# Nanobody replacements against a bacterial peptidyl-prolyl cis-trans isomerase

The starting design is a nanobody that sits side-on against its target, a bacterial peptidyl-prolyl cis-trans isomerase, using mostly CDR2 and framework. All structures and binding effects here are computed rather than measured, so they may be mistaken.

Target sequence: MQIVKDGDFLTVEYVGTIASGEIFENTDDSGPLAFQVGQGMVLPAFEQALIGLAQGETITAAIAPEDAYGEKRDELIQTIGRQAMGTNAAPKPGMIFGMTIEHKGEQQQVPAMVIAVDGDQVTVDFNHPLAGQTLTYTITVTTIRQQPDATEGLKPTGCKGCGG

Starting nanobody: QVQLVESGGGLVQAGDSLRVSCAGSGFIFRRYGLGWFRQAPGKEREFVASISRFFFINYADSVRGRFTISRDNAESMMYLQMNSLKPEDTAVYYCAASASRPDTLLSPELFDYWGQGTQVTVSS

Folding the sequences together gives this model.
């Protein structure tokens, strides 16, 4: 019986949910995910959950925030001036802006969700949208191969945020 | 049916700002990744900016720090604020939507739906 081991080429189908029950990822919509185990193509915890499974097996794995997108940090909820949003238009609660910030001397682009607007002051949440969330994946291993399939190599689909 | 409609293009001078908008209809807007692409005459369509449905943000190097992407899911709108415009920013700007996974949305083949484009012209 063939089982998942390091170096194998896998095709999996999965659904990812957060505690609210909201689905944040579903291969029924995006197609099966293909990747090679041990190459950093997916979250380590997602990959580790698959080790030892046989083809056709299904597992449910809960990935804690520290192994996914981290905990929410209160210092990342900030009040800033409207002009720092990079726009002349009035922001509204619920809008998400791709803002540029400086971190360790380098510029990074991060989402900023507008929580509140009070005149020219805007309260924004700079946390990753899935920060603080336990990610629950239900994953089915559909194929296990020791070598890449030539036809599967036509569309590399490595996912650095799988999940997530 | 899915529709994406861009607006807000025009003729501006170098150094000016311009905001282009994209209105979505016929789909559940919050469940789609969104992107801006542009195409200058005689060139291939190139990535400008994207914001996934879980708000992963990406910008092309040539626009980072000058352009700001945003989305308003309640109004089914996406925006691109373009500051410090240069003549090389002249292009037709396209909005696009993807039902794909919330990974990095950097290439046109990851997007399922496209608008017809809005012309942005930056004179020197």
């Amino acid at each position: 019986m063939q089982i998942v081991k390091d170096g194998d080429f896998l095709t999996v189908e999965y659904v990812g949910t957060i505690a609210s029950g909201e689905i944040f990822e579903n291969t029924d919509d995006s197609g099966p995910l293909a990747f090679q185990v041990g190459q950093g193509m997916v979250l380590p915890a997602f990959e580790q959950a698959l080790i030892g499974l046989a083809q056709g097996e299904t597992i449910t794995a809960a990935i804690a925030p520290e192994d996914a997108y981290g905990e929410k940090r209160d210092e990342l909820i900030q009040t800033i001036g409207r002009q720092a949003m990079g726009t002349n238009a009035a922001p509204k609660p619920g809008m998400i802006f791709g803002m540029t910030i400086e971190h360790k001397g380098e510029q990074q682009q991060v989402p900023a969700m507008v929580i509140a607007v009070d005149g020219d002051q805007v309260t924004v949440d700079f946390n990753h949208p899935l920060a603080g969330q336990t990610l629950t994946y239900t994953i089915t291993v559909t194929t296990i191969r020791q070598q890449p399939d030539a036809t599967e190599g036509l569309k590399p689909t490595g996912c650095k945020g799988c999940g997530g | 049916q899915v529709q994406l409609v861009e607006s807000g293009g025009g003729l501006v001078q170098a150094g000016d700002s311009l905001r282009v908008s994209c209105a979505g209809s016929g789909f559940i807007f919050r469940r789609y990744g969104l992107g801006w692409f542009r195409q200058a005459p005689g060139k291939e369509r190139e990535f400008v900016a994207s914001i996934s449905r879980f708000f992963f943000i990406n910008y092309a190097d040539s626009v980072r720090g000058r352009f700001t992407i945003s989305r308003d899911n309640a109004e089914s709108m996406m925006y691109l604020q373009m500051n410090s415009l240069k003549p090389e920013d002249t292009a037709v700007y396209y909005c696009a939507a993807s039902a794909s996974r919330p990974d990095t949305l950097l290439s046109p083949e990851l997007f399922d739906y496209w608008g017809q484009g809005t012309q942005v012209t930056v004179s020197s």

Numbering is sequential along each chain, and residues belong to the binder unless marked as the target's.

Framework residues Ile69 and Arg71 form backbone hydrogen bonds with a target strand at Gly98 and Ile96, while Asp72 makes a salt bridge with target Lys92. In CDR2, Phe54 rests against target Phe24 and Leu130, and Phe55 against target Ile96, Pro111, Met113 and Pro129. CDR3 contributes Pro102, beside target Glu25.

Each design is built on and compared with the reference, meaning the best design so far.

## Design 1: p.Ile51Leu and p.Arg53Asn

With p.Ile51Leu and p.Arg53Asn in CDR2, predicted binding is about the same, so the reference stays. Leucine meets target Ile96 as isoleucine does. Arg53 only grazes target Phe24 and asparagine finds no lasting partner, so little seems to be at stake in this pose.

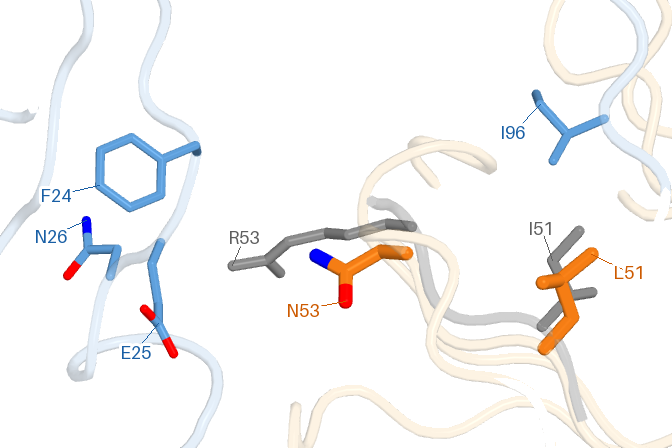
p.Arg53Asn and p.Ile51Leu, with old side chains in gray, new ones in orange, and target Phe24, Glu25, Asn26 and Ile96 in blue. Dashes in these pictures mark polar contacts in a single prediction; the description keeps to bonds found in a majority of the models.

## Design 2: p.Ile57Met and p.Arg101Thr

Combining p.Ile57Met in CDR2 with p.Arg101Thr in CDR3 is expected to reduce affinity, and neither is kept. Methionine retains isoleucine's partners and adds target Val110, while position 101 only skims the surface either way. Phe55 loses target Pro111, but other contacts form, leaving the cause unclear.

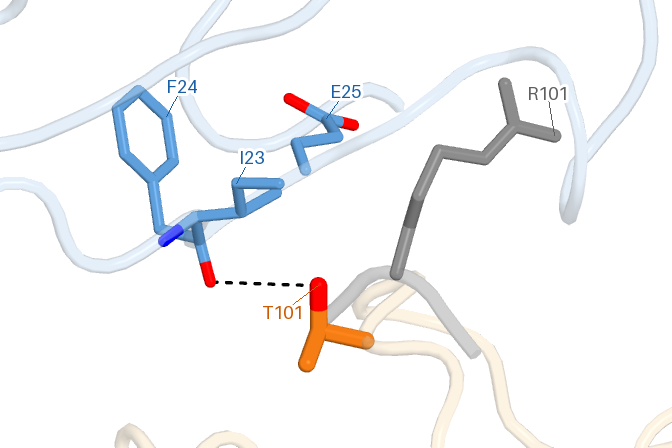
p.Arg101Thr near target Ile23, Phe24 and Glu25, with the old binder overlaid on the new pose.

## Design 3: p.Pro102Leu and p.Leu110Asp

The CDR3 pair p.Pro102Leu and p.Leu110Asp comes out ahead in the prediction and becomes the reference. Neither new residue holds a steady contact, but the pose shifts. In CDR1, Arg30 and Arg31 now form salt bridges with target Glu22 and Asp29, respectively. These plausibly outweigh the loss of Pro102's contact and some CDR2 packing.

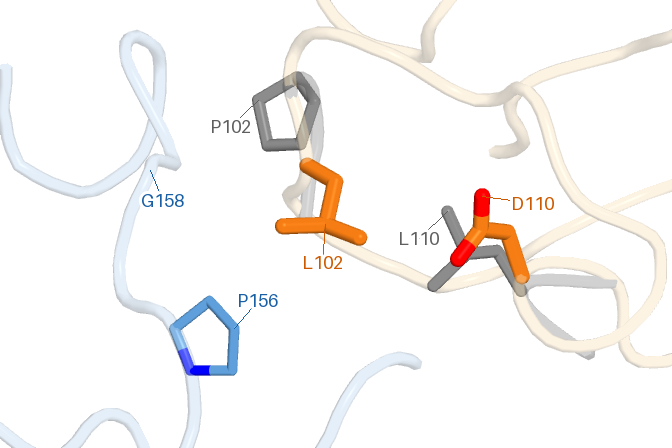
p.Pro102Leu and p.Leu110Asp with target Pro156 and Gly158, the old binder overlaid on the new pose.

## Design 4: p.Phe54Leu

On its own, p.Phe54Leu leaves predicted binding essentially unchanged and is not adopted. Packing moves from target Glu25 and Cys159 to target Gly161, while the backbone hydrogen bond to target His128 survives. The aromatic ring appears dispensable.

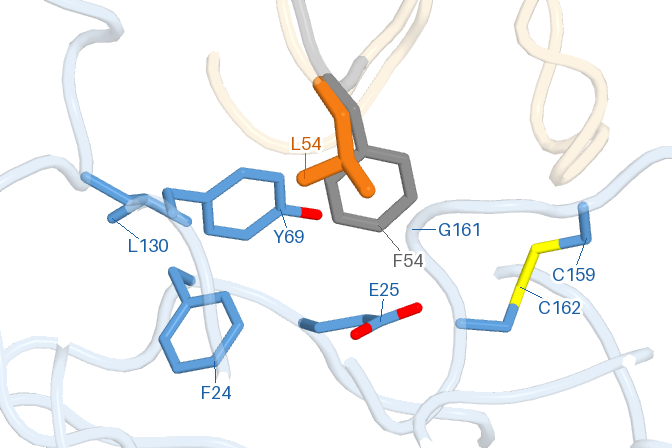
p.Phe54Leu among target Phe24, Glu25, Cys159 and Gly161.

## Design 5: p.Arg53His and p.Asp103Gly

The design with p.Arg53His and p.Asp103Gly is predicted to bind worse and is set aside. Hydrogen bonds from Arg53 to target Ser30 and from CDR3's Asp103 to the backbone of target Lys160 disappear. The pose shifts, and Arg101 loses its salt bridge with target Glu25. Either replacement could be responsible.

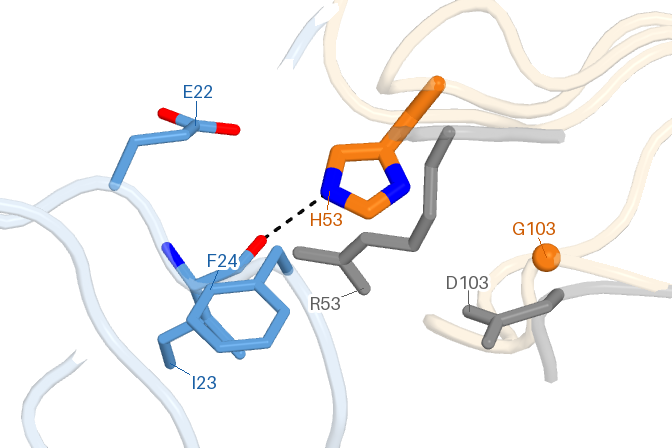
p.Arg53His and p.Asp103Gly with target Glu22, Ile23 and Phe24, the old binder overlaid on the new pose.

## Design 6: p.Arg53Lys and p.Phe54Leu

With p.Arg53Lys and p.Phe54Leu, predicted binding is stronger, and both carry forward. Lysine trades arginine's hydrogen bond to target Ser30 for packing and a salt bridge with target Glu25. Leu54 keeps the backbone hydrogen bond. Because p.Phe54Leu alone is neutral, lysine probably drives the gain, perhaps because its shorter side chain places the charge better.

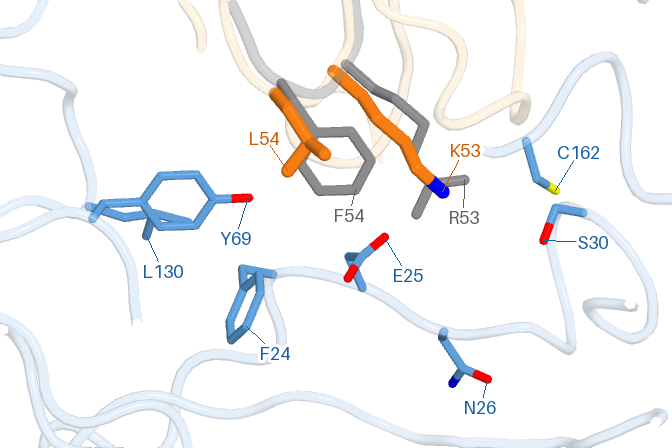
p.Phe54Leu and p.Arg53Lys near target Phe24, Glu25, Ser30 and Leu130.

## Design 7: p.Arg31Ile and p.Arg101Gly

Together, p.Arg31Ile and p.Arg101Gly come out behind in the prediction and are dropped. Ile31 still lies against target Ile23 and Phe24 but cannot pair with the charge of target Asp29. Gly101 gives up arginine's contacts, including those with target Tyr14 and Glu25, and the Lys53 salt bridge goes too. This acidic patch seems to prefer positive partners.

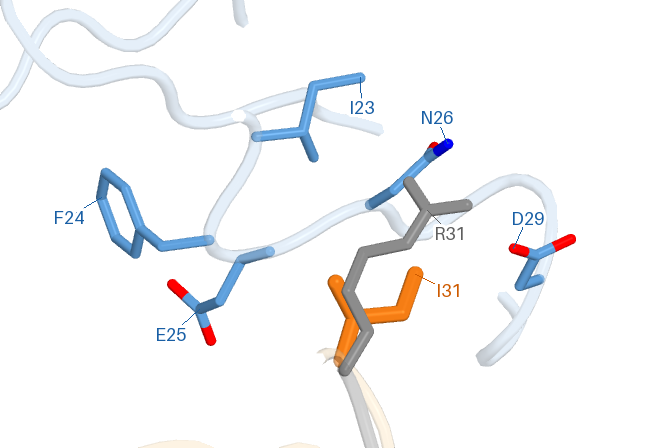
p.Arg31Ile beside target Ile23, Phe24 and Asp29.

## Design 8: p.Phe55His and p.Arg101Tyr

Introducing p.Phe55His and p.Arg101Tyr is expected to reduce affinity, so the reference stands. Histidine keeps phenylalanine's nonpolar neighbors but is more polar. Tyrosine hydrogen-bonds to target Ser30, yet target Glu25 loses its salt bridges to both positions 101 and 53. Lost charge pairing, a poorer hydrophobic match or both could explain the result.

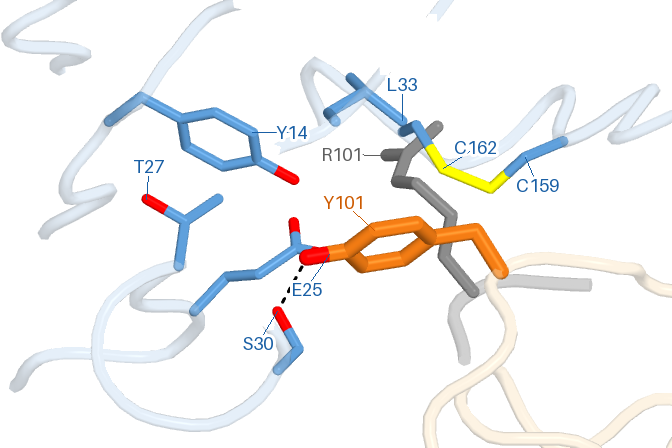
p.Arg101Tyr among target Tyr14, Glu25, Ser30 and Leu33.

## Design 9: p.Arg31Pro and p.Ile57Thr

After p.Arg31Pro and p.Ile57Thr, predicted binding is weaker, and neither stays. Proline forfeits the salt bridge with target Asp29. The smaller, polar threonine keeps target Gly98 but loses target Gln109, Val110 and Pro111. The effects of the two losses cannot be separated.

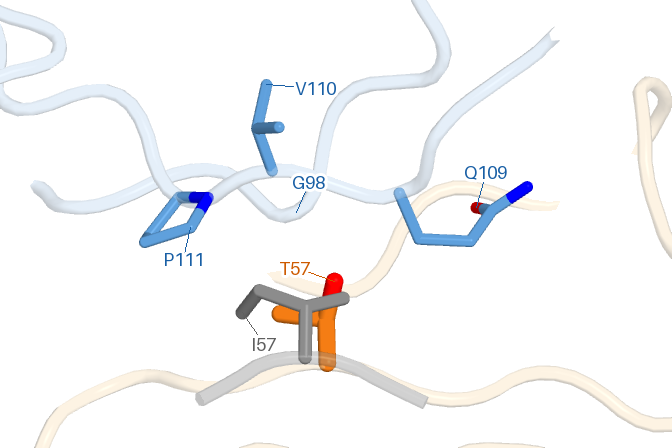
p.Ile57Thr facing target Gly98, Gln109, Val110 and Pro111.

## Design 10: p.Tyr32Phe and p.Glu109Tyr

The pairing of p.Tyr32Phe in CDR1 and p.Glu109Tyr in CDR3 comes out level in the prediction and is not retained. Either ring at position 32 rests against target Asp29, suggesting that the hydroxyl adds little. Position 109 has no stable target contact before or after.

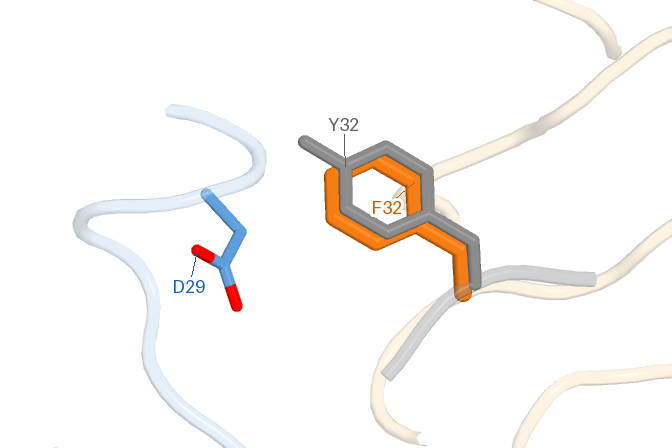
p.Tyr32Phe next to target Asp29.

## Design 11: p.Leu106Glu

The CDR3 replacement p.Leu106Glu is expected to enhance affinity and joins the reference. Neither side chain engages the target steadily, so the effect is presumably indirect. Leu54 and Phe56 gain packing on the target loop around Gly158, while framework Gln81 and Asn83 lose hydrogen bonds to target Thr87 and Gly86.

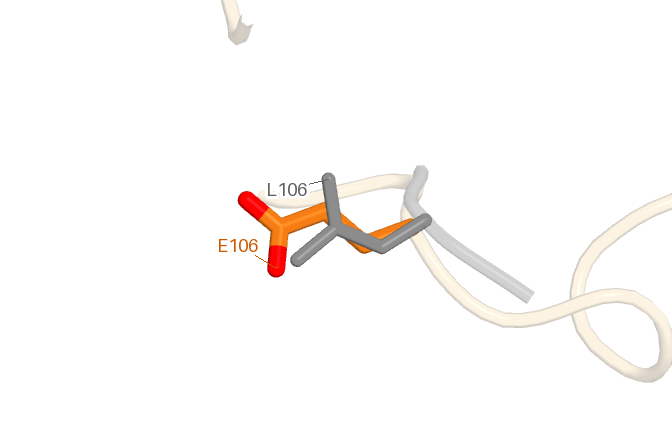
p.Leu106Glu, with no target residue close enough to draw.

## Design 12: p.Ile51Phe and p.Leu102Asn

Carrying p.Ile51Phe and p.Leu102Asn, this design is predicted to bind worse and is discarded. Phenylalanine spreads across target Ile96, Phe97 and Gly98, a strand that isoleucine hardly reaches. However, Leu102 touches target Lys155 in the current reference, and asparagine does not. Leu54 and Phe56 also release target Gly158, so extra strand contact may not compensate for a looser hold on that loop.

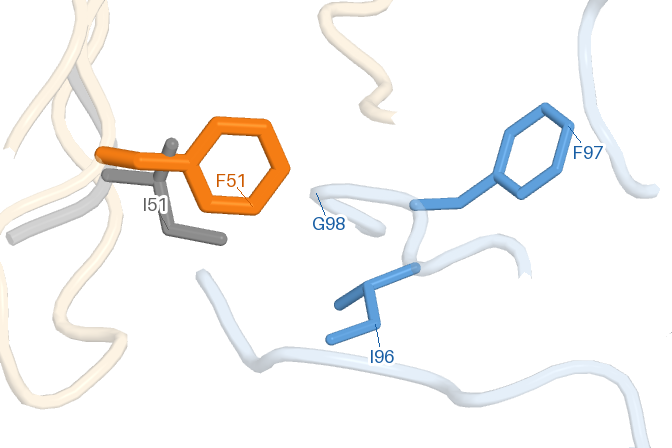
p.Ile51Phe against target Ile96, Phe97 and Gly98.

## Design 13: p.Tyr32Phe and p.Phe55Asn

With p.Tyr32Phe and p.Phe55Asn, predicted binding is far weaker, and the reference holds. Asparagine retains target Ile96 and Pro111 but loses target His128, Pro129 and Leu130. Phe32 only brushes target Asp29, and the Lys53 salt bridge breaks. Since Phe32 is tolerated in design 10, losing the large hydrophobic ring at 55 is the likelier cause, although it is not tested alone.

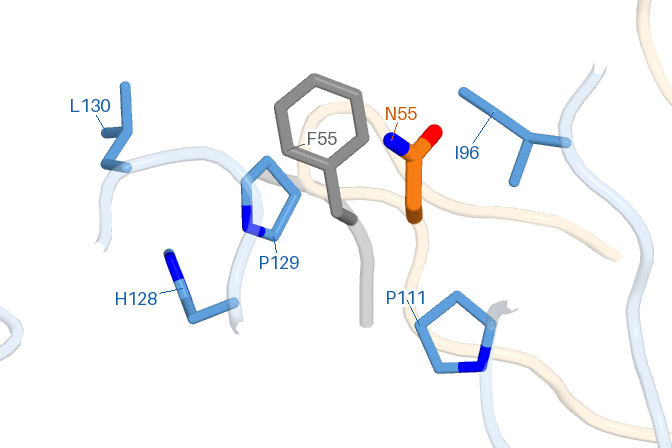
p.Phe55Asn among target Ile96, Pro111, His128, Pro129 and Leu130.

## Design 14: p.Phe56Pro and p.Leu102Gly

The replacements p.Phe56Pro and p.Leu102Gly come out behind in the prediction and are left out. Phe56 lies along target Gly158, Cys159 and Lys160, and Leu102 meets target Lys155. Neither smaller residue maintains these contacts, which again suggests that this loop matters. Altered backbone flexibility may also contribute.

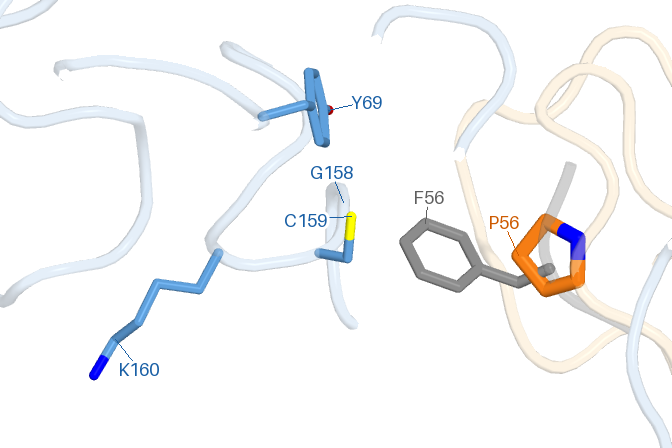
p.Phe56Pro near target Tyr69, Gly158, Cys159 and Lys160.

## Design 15: p.Leu102Pro

Restoring the starting residue through p.Leu102Pro is expected to reduce affinity, so leucine stays. Proline loses target Lys155, and CDR2 packing on target Gly158 and Cys159 disappears. This single replacement isolates a predicted benefit of leucine over proline, possibly from steadying the target loop.

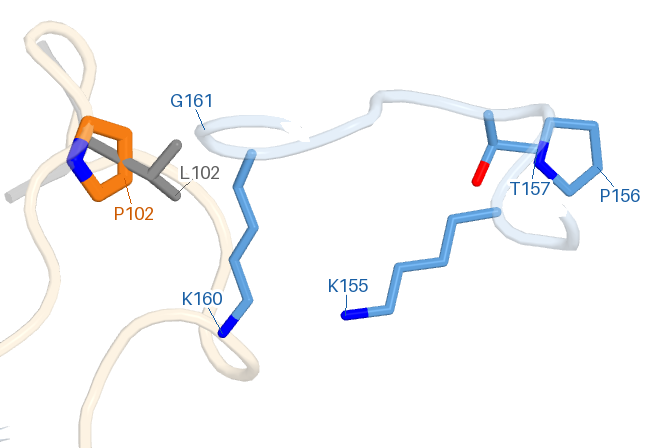
p.Leu102Pro beside target Lys155, Pro156 and Thr157.

## The resulting design and what the target wants

The best overall is design 11, which is predicted to bind far better than the start and has a confidently modelled interface. It carries p.Arg53Lys, p.Phe54Leu, p.Pro102Leu, p.Leu106Glu and p.Leu110Asp.

Final nanobody: QVQLVESGGGLVQAGDSLRVSCAGSGFIFRRYGLGWFRQAPGKEREFVASISKLFFINYADSVRGRFTISRDNAESMMYLQMNSLKPEDTAVYYCAASASRLDTLESPEDFDYWGQGTQVTVSS

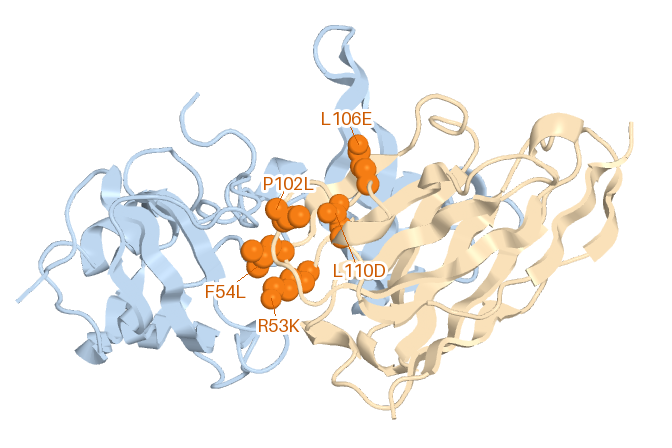
The final complex, with the target in pale blue, the binder in pale orange and side chains that differ from the start as orange spheres.

The predictions favor a binder that keeps backbone pairing with the target strand through positions 69 and 71, with hydrophobic bulk nearby at Phe55 and Ile57. They also favor positive charge facing the target's acidic patch: Arg30 for target Glu22, Arg31 for target Asp29, and Lys53 and Arg101 for target Glu25.

The target loop from Lys155 to Lys160 is held in the model by nonpolar Leu54, Phe56 and Leu102, with hydrogen bonds from Arg101 and Asp103. Away from direct contact, glutamate is favored over leucine at 106.

Most evidence on what to avoid comes from paired replacements. With that caveat, the predictions argue against polar residues at 55 or 57, removing charge at 31, 101 or 103, and stripping hydrophobic bulk from 56 or 102.